Researcher: The target is a CopG family transcriptional regulator from Actinomycetota, possibly just one domain of it: MVRPTSLRLPDPVKDRLDRRAASGHEKPSSLAVRLIDEGLRMDDHPGVSFHDSAAHGRVACLAGGPDVAEVIDVLTGLDAQGEDRIVETATWFGIHPSRVRAAMGYYAAFRDEIDLQIHLRRREAAELRGRYEVEQALLE

The starting design is an 89-residue minibinder: SKKNYNAEEILTFKAALSKLPKLLSSDLNEKIIELEKVLNILVHIGGLPFHKPKMKERQIVEEGGSDEEEKINKLINETMDEIKKVLAQ

This is the structural model for those sequences.
Amino acid sequence: MVRPTSLRLPDPVKDRLDRRAASGHEKPSSLAVRLIDEGLRMDDHPGVSFHDSAAHGRVACLAGGPDVAEVIDVLTGLDAQGEDRIVETATWFGIHPSRVRAAMGYYAAFRDEIDLQIHLRRREAAELRGRYEVEQALLE
Amino acid sequence: SKKNYNAEEILTFKAALSKLPKLLSSDLNEKIIELEKVLNILVHIGGLPFHKPKMKERQIVEEGGSDEEEKINKLINETMDEIKKVLAQ
Repeated sequence: MVRPTSLRLPDPVKDRLDRRAASGHEKPSSLAVRLIDEGLRMDDHPGVSFHDSAAHGRVACLAGGPDVAEVIDVLTGLDAQGEDRIVETATWFGIHPSRVRAAMGYYAAFRDEIDLQIHLRRREAAELRGRYEVEQALLE
Repeated sequence: SKKNYNAEEILTFKAALSKLPKLLSSDLNEKIIELEKVLNILVHIGGLPFHKPKMKERQIVEEGGSDEEEKINKLINETMDEIKKVLAQ
């Protein structure tokens, strides 16, 4: 399950790790594990990055663009097939089709992760829309 | 059948929100969390008009204080009120 590994970090690297862990209120060891895993995933999936979403925590995204879960959710909901589906998704987000393909590659490798994110976001959306419909109806 | 005319504008607004000072009050942070959730809904459903409010993200990030926090709070409240009407239809 977990195999221990000892790392000797140069002082500047150790200092940066500790400062970032403190600002994020997490253990330096936990941050290190996450940064290593994310770095390896970014090597395997060029154009994918990770960010802290206030609403959803740490999620994979297209660098400077939408979350992978957002891209895949839209992609799978379109009627178009094949290349047209990719192009329509790209148009939807205003990104190049190659970036949609990058999100698809990440999804193929981390399907359970992204499926869970999509499920939770859909449930959240339904709850919010239901609440707002009731609130707005009271003002009419 | 409707085209998502607002996806780029919504994504730009989300990026601006992420650059707001982290030292904002907890009340305002909770409002920002909910706003992010509803912007995600707008990106997904598309076809609904949305006009990104003016927000000078760089100045807001660098110039904290009560006056700037009050402006941010007003912007968030107004934006949420507009979105709630859209999502309730």

How does it sit?

Modeller: All structures and binding effects here are computed predictions, not laboratory measurements. The binder's helix 2 supplies much of the interface. Its E36 hydrogen-bonds to target S53 and the backbone of A54 and A55, K37 pairs with target E124, I41 rests on target A125, L128 and R129, and H44 meets target D73. Helix 1 touches target P66, E70 and F93, while helix 4 lies against target Y132.

Researcher: Is the candidate with E8Q, E36K and H44Q predicted to be the better binder?

Modeller: No, it is predicted far worse, with no reliable placement. E8 only grazes the target in the starting design, but lysine cannot accept E36's hydrogen bonds. That is a plausible cause, though H44Q beside target D73 may contribute.

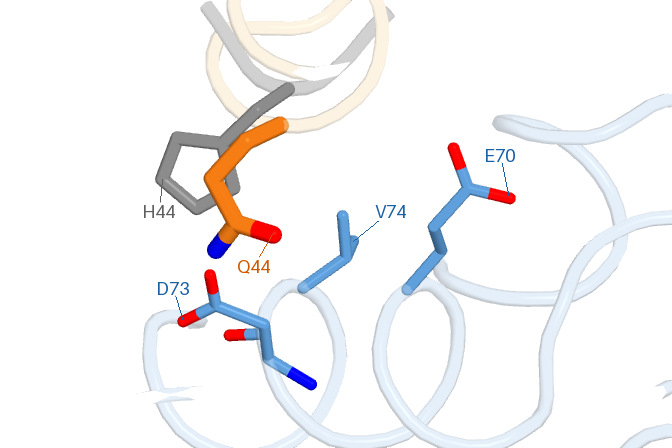
H44Q overlaid on the earlier pose near target E70, D73 and V74, with the old side chain gray, the new one orange and target residues blue. Only one of the repeated predictions is pictured each time, with dashes for its possible hydrogen bonds; the discussion ignores those that don't recur across predictions.

Researcher: Does the K19F, H44R and I76M version beat the starting design?

Modeller: Yes, it is a far better binder in the predictions and becomes the best design so far. The pose shifts. F19 lies against target L128, where lysine had no lasting contact, and R44 adds a salt bridge to target D73 despite nearby target R122. M76 has no stable partner. Both the hydrophobic contact and the charge pair could help, but neither is isolated.

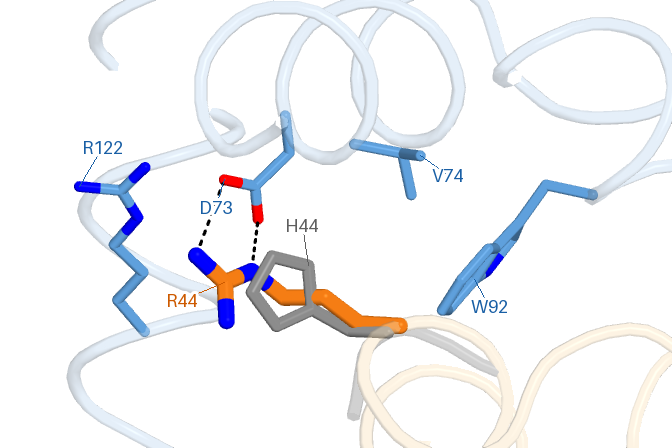
H44R with target D73, V74, W92 and R122.

Researcher: How would K37H change engagement with the target?

Modeller: It weakens predicted engagement. Histidine still touches target A55 and E124 and even hydrogen-bonds to E124, while binder I33 loses target A55 and binder N40 gains target H56. Lysine's reach and positive charge may suit this acidic neighbour better.

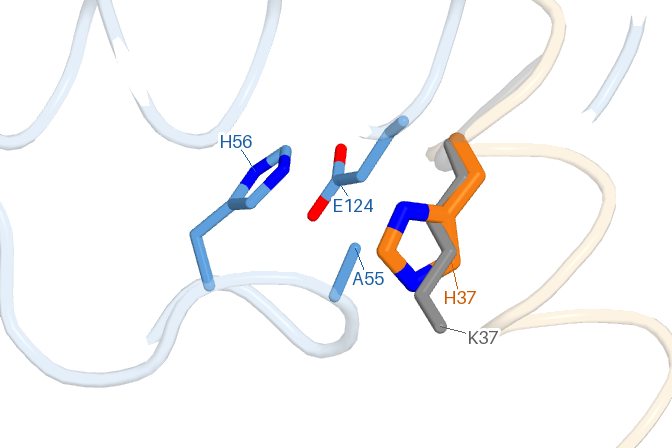
K37H with target A55, H56 and E124.

Researcher: Is the candidate with I41P, K56D and E57K predicted to bind better?

Modeller: No, it is predicted far worse and finds no dependable pose. I41 normally rests on target E124 and A125, and proline could distort helix 2 there. The two charge reversals near target D52 prevent blaming it alone.

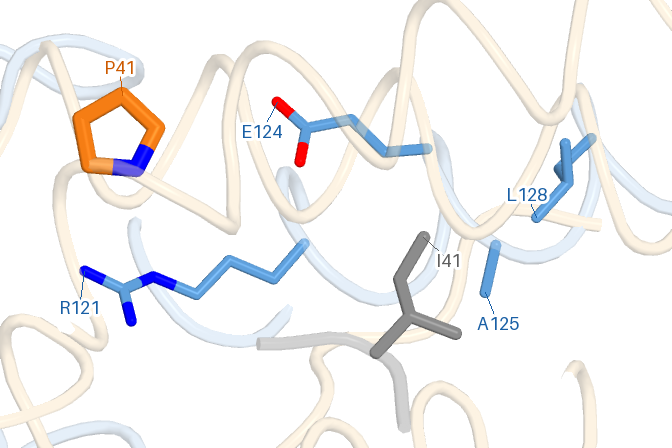
I41P overlaid on the earlier pose, with target R121, E124, A125 and L128.

Researcher: Does the F19W, E36P and G47D version outdo the best design so far?

Modeller: No, it is modelled as a far poorer binder. W19 keeps target L128 and D47 meets target W92, but P36 loses the hydrogen bonds to target S53, A54 and A55, and binder I33 leaves that patch. Proline may again be disturbing the helix.

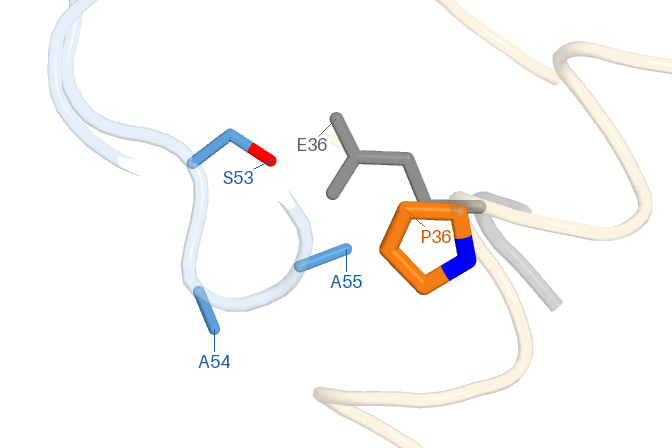
E36P with target S53, A54 and A55.

Researcher: What would I32F, I41A and R58K do to engagement?

Modeller: They leave predicted engagement about the same. Position 32 still just grazes target A54, A41 keeps target A125 but loses E124, and K58 reaches target S23. In this combination, position 41 apparently needs little bulk.

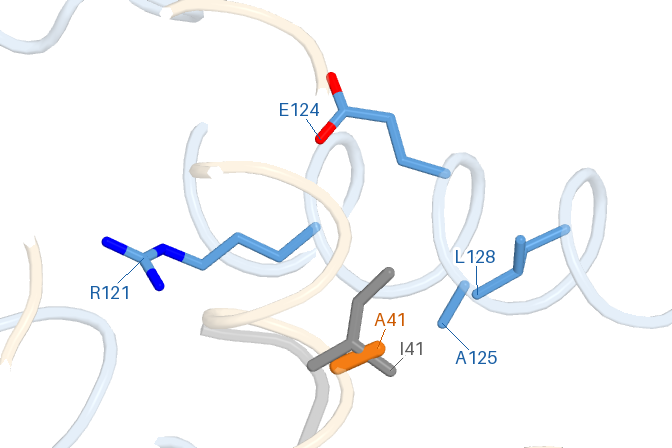
I41A with target R121, E124, A125 and L128.

Researcher: Is E34Q predicted to give a better binder?

Modeller: No, it is predicted comparable. Neither side chain holds a target contact in this pose, so removing the charge probably matters little.

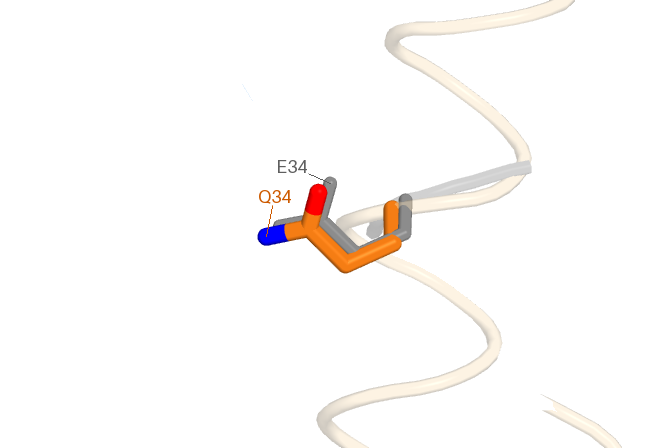
E34Q, with no target residue near enough to show.

Researcher: Is the E8A, G46A and I60A version better than the best design so far?

Modeller: No, they are computed to be on par. A8 gives up a salt bridge with target R129, suggesting that pair is dispensable here. Position 46 still brushes target W92, and position 60 remains without a partner.

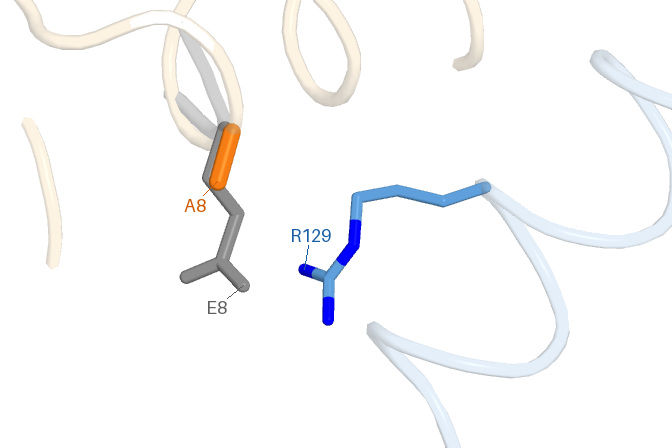
E8A with target R129.

Researcher: How would E57Y affect engagement?

Modeller: It strengthens predicted engagement and is carried forward in the best design so far. Tyrosine only skims target A54, so the benefit may come from removing a negative charge near target D52. Elsewhere in helix 3, M55 now meets target G65, and R58 lies against target H51 and hydrogen-bonds to G65's backbone.

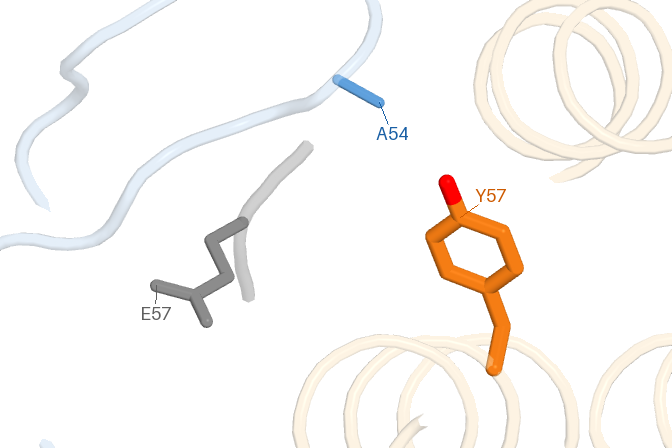
E57Y near target A54, with the old binder overlaid on the new pose.

Researcher: Is the T12E candidate predicted to be the better binder?

Modeller: No, it is predicted comparable. A hydrogen bond to target R129 becomes a salt bridge, while binder R44 loses its packing against target D73 and V74. These shifts may offset each other.

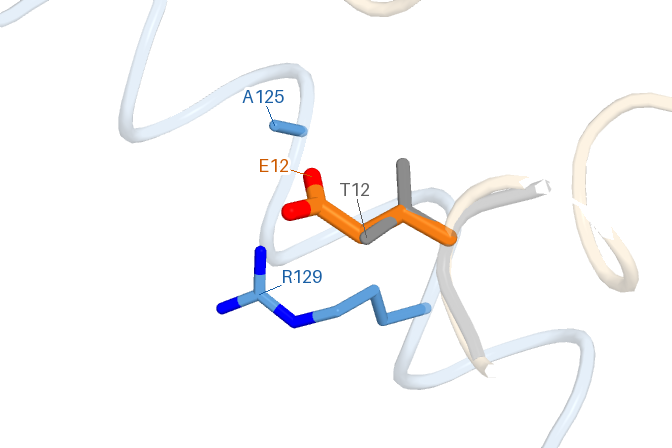
T12E with target A125 and R129.

Researcher: Does the P49E, E68I and N73D version beat the best design so far?

Modeller: No, the predictions put them level. None of these positions has a lasting target contact before or after. Binder K54 loses its salt bridge to target D67 without evident cost.

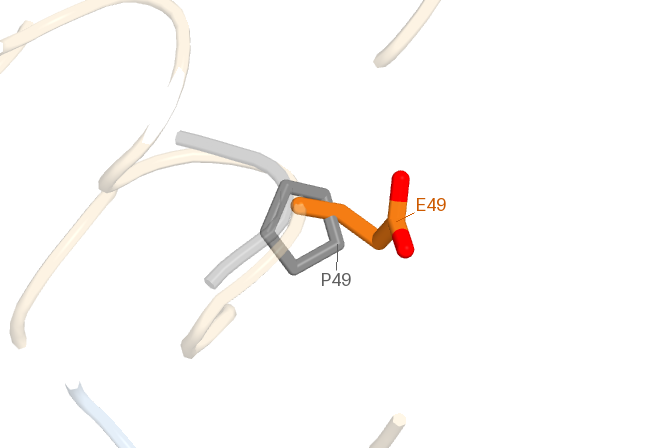
P49E, with no target residue within drawing range.

Researcher: How would T12D change engagement?

Modeller: It leaves modelled engagement essentially unchanged. Like glutamate, aspartate trades the hydrogen bond to target R129 for a salt bridge. A charge pair seems to offer no advantage over threonine here.

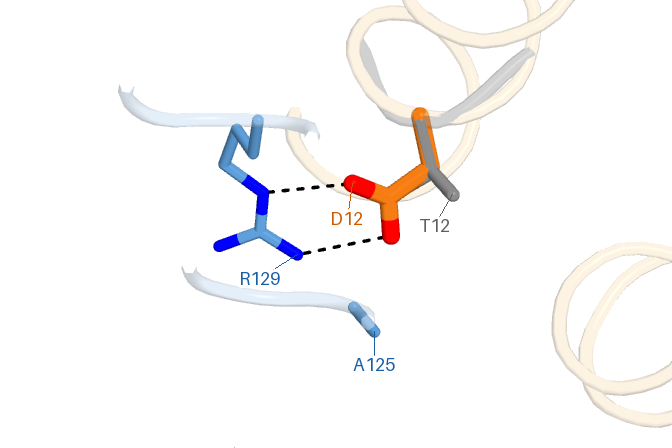
T12D with target A125 and R129.

Researcher: Is the candidate with A15K, S18V and K37E predicted to bind better?

Modeller: No, it is predicted far worse, and its placement is uncertain. A15 normally fits against target L128 and Y132, with binder S18 also on Y132. Lysine may crowd that patch, while E37 would face the like-charged target E124. Their separate effects are unknown.

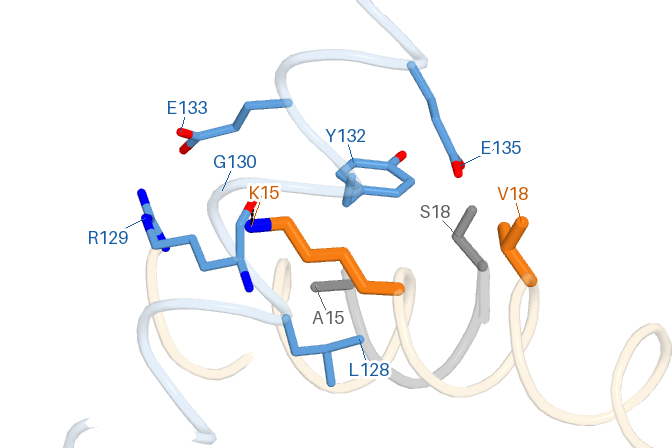
A15K and S18V with target L128, R129, G130, Y132, E133 and E135.

Researcher: Does the K3G, E36K and M55I version improve on the best design so far?

Modeller: No, it is expected to be a far poorer binder. K36 touches target A55 but loses glutamate's hydrogen bonds. Position 3 lets go of target W92 and position 55 of target G65, and binder L48 loses its backbone bond with W92. Any of these losses could contribute.

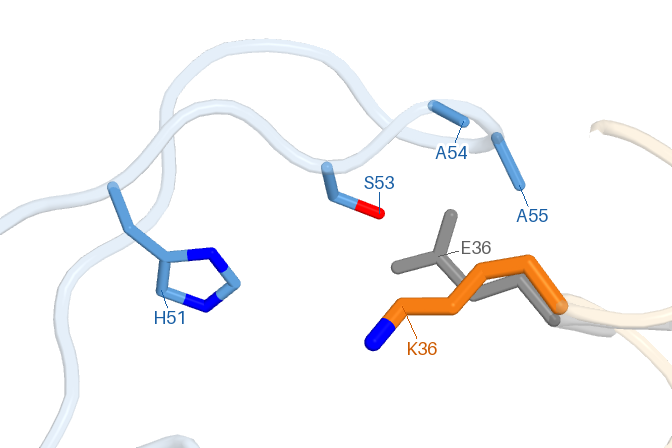
E36K with target H51, S53, A54 and A55.

Researcher: What would K22E, E36M and M55L do to engagement?

Modeller: They weaken predicted engagement. E22 pairs with target R131 but sits near target E135, formerly a partner and now a like charge. M36 cannot reproduce glutamate's hydrogen bonds, and L55 merely brushes target G64 instead of resting on G65. The cost cannot be assigned to one change.

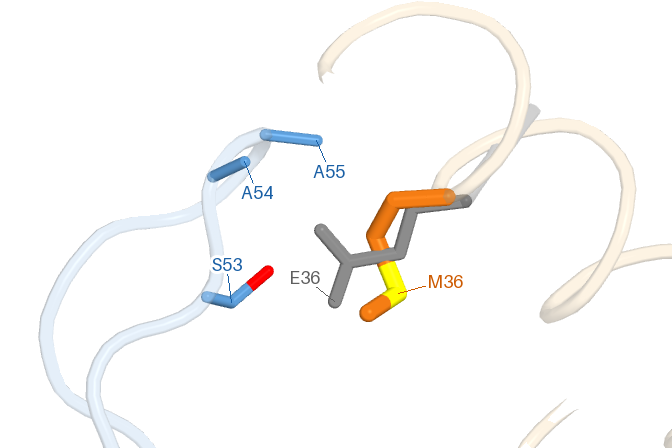
E36M with target S53, A54 and A55.

Researcher: Is E36T alone predicted to make a better binder?

Modeller: No, it is predicted comparable. Threonine keeps target A55 but also loses those hydrogen bonds, so their loss alone cannot explain the earlier results. A new hydrogen bond from binder N40 to target H56 may compensate.

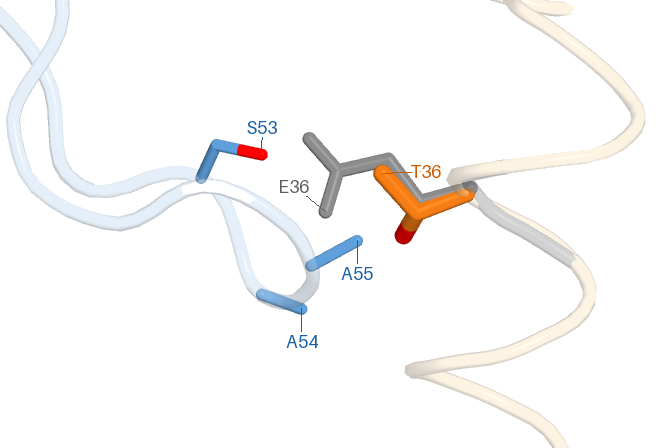
E36T with target S53, A54 and A55.

Researcher: Is the L11P, K22R and K37T version better than the best design so far?

Modeller: No, it is modelled as a poorer binder. R22 keeps the salt bridge to target E135, but P11 loses target Y132 and E133, and T37 loses target A55. Reduced packing and a proline in helix 1 are both plausible causes.

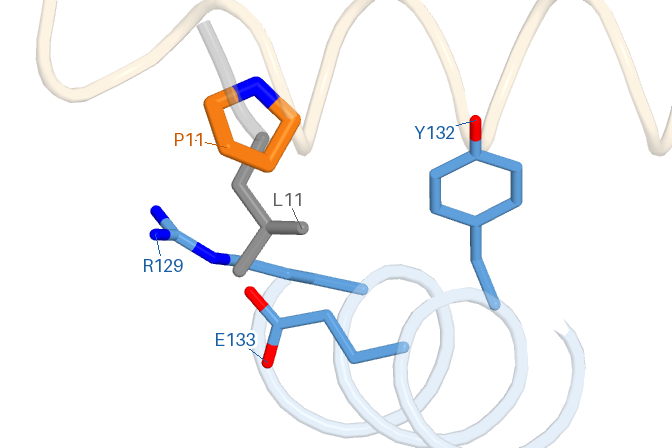
L11P with target R129, Y132 and E133.

Researcher: How would R44L change engagement?

Modeller: Predicted engagement stays about the same. Leucine lies against target E70 and D73, giving up the D73 salt bridge but also the like charge beside target R122. Packing may therefore serve as well as charge here.

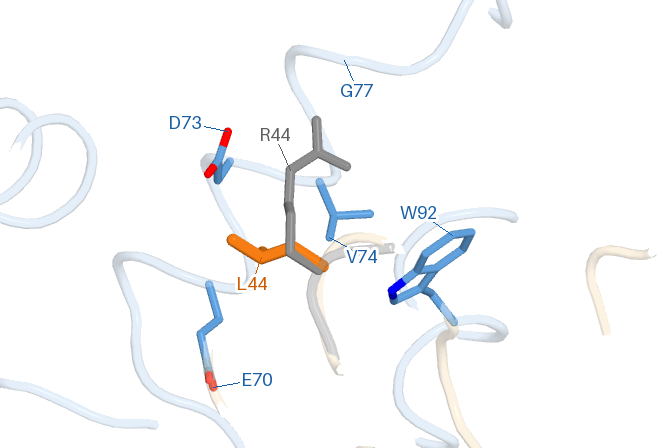
R44L with target E70, D73, V74, G77 and W92.

Researcher: Is the R58V candidate predicted to be the better binder?

Modeller: No, it is predicted worse. Valine loses both the contact with target H51 and the hydrogen bond to target G65's backbone, and binder E36 slips off target A55. The site seems to favor a long side chain that can donate hydrogen bonds.

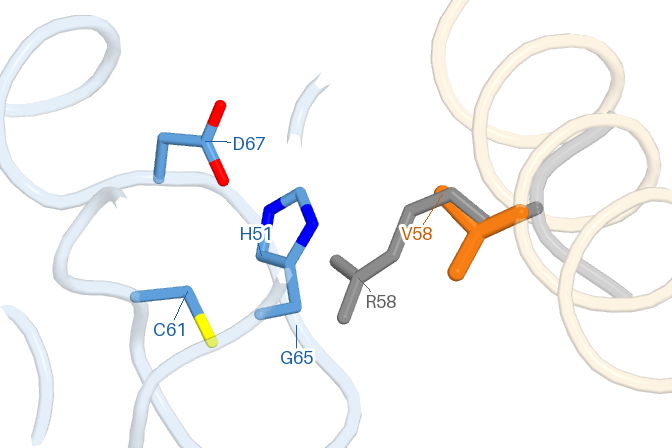
R58V with target H51, C61, G65 and D67.

Researcher: Which design comes out best overall?

Modeller: The one carrying K19F, H44R, E57Y and I76M. It is predicted to bind far better than the start, with a confidently modelled interface: SKKNYNAEEILTFKAALSFLPKLLSSDLNEKIIELEKVLNILVRIGGLPFHKPKMKYRQIVEEGGSDEEEKINKLMNETMDEIKKVLAQ

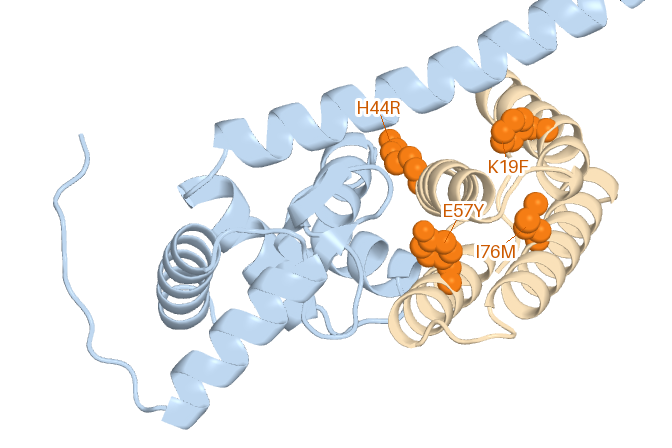
The final complex, with the target pale blue, the binder pale orange and side chains that differ from the start as orange spheres.

Researcher: What does this target want from a binder?

Modeller: The predictions favor hydrophobic cover over target L128 and Y132, supplied by binder L11, a small A15 and an aromatic F19, although that evidence comes from combined changes. On helix 2, they favor lysine at 37 beside target E124, glutamate or threonine at 36 against target A55, and arginine or leucine at 44 against target D73. Binder V43 and L48 hold target W92 through backbone hydrogen bonds.

On helix 3, they favor tyrosine over glutamate at 57 and a long, basic side chain at 58, where arginine reaches target H51 and G65. Extra salt bridges to target R129 bring no predicted gain. Avoid histidine at 37 and valine at 58. With less certainty, since they come alongside other changes, also avoid prolines within the contacting helices, lysine at 15 or 36, and an acidic residue at 37.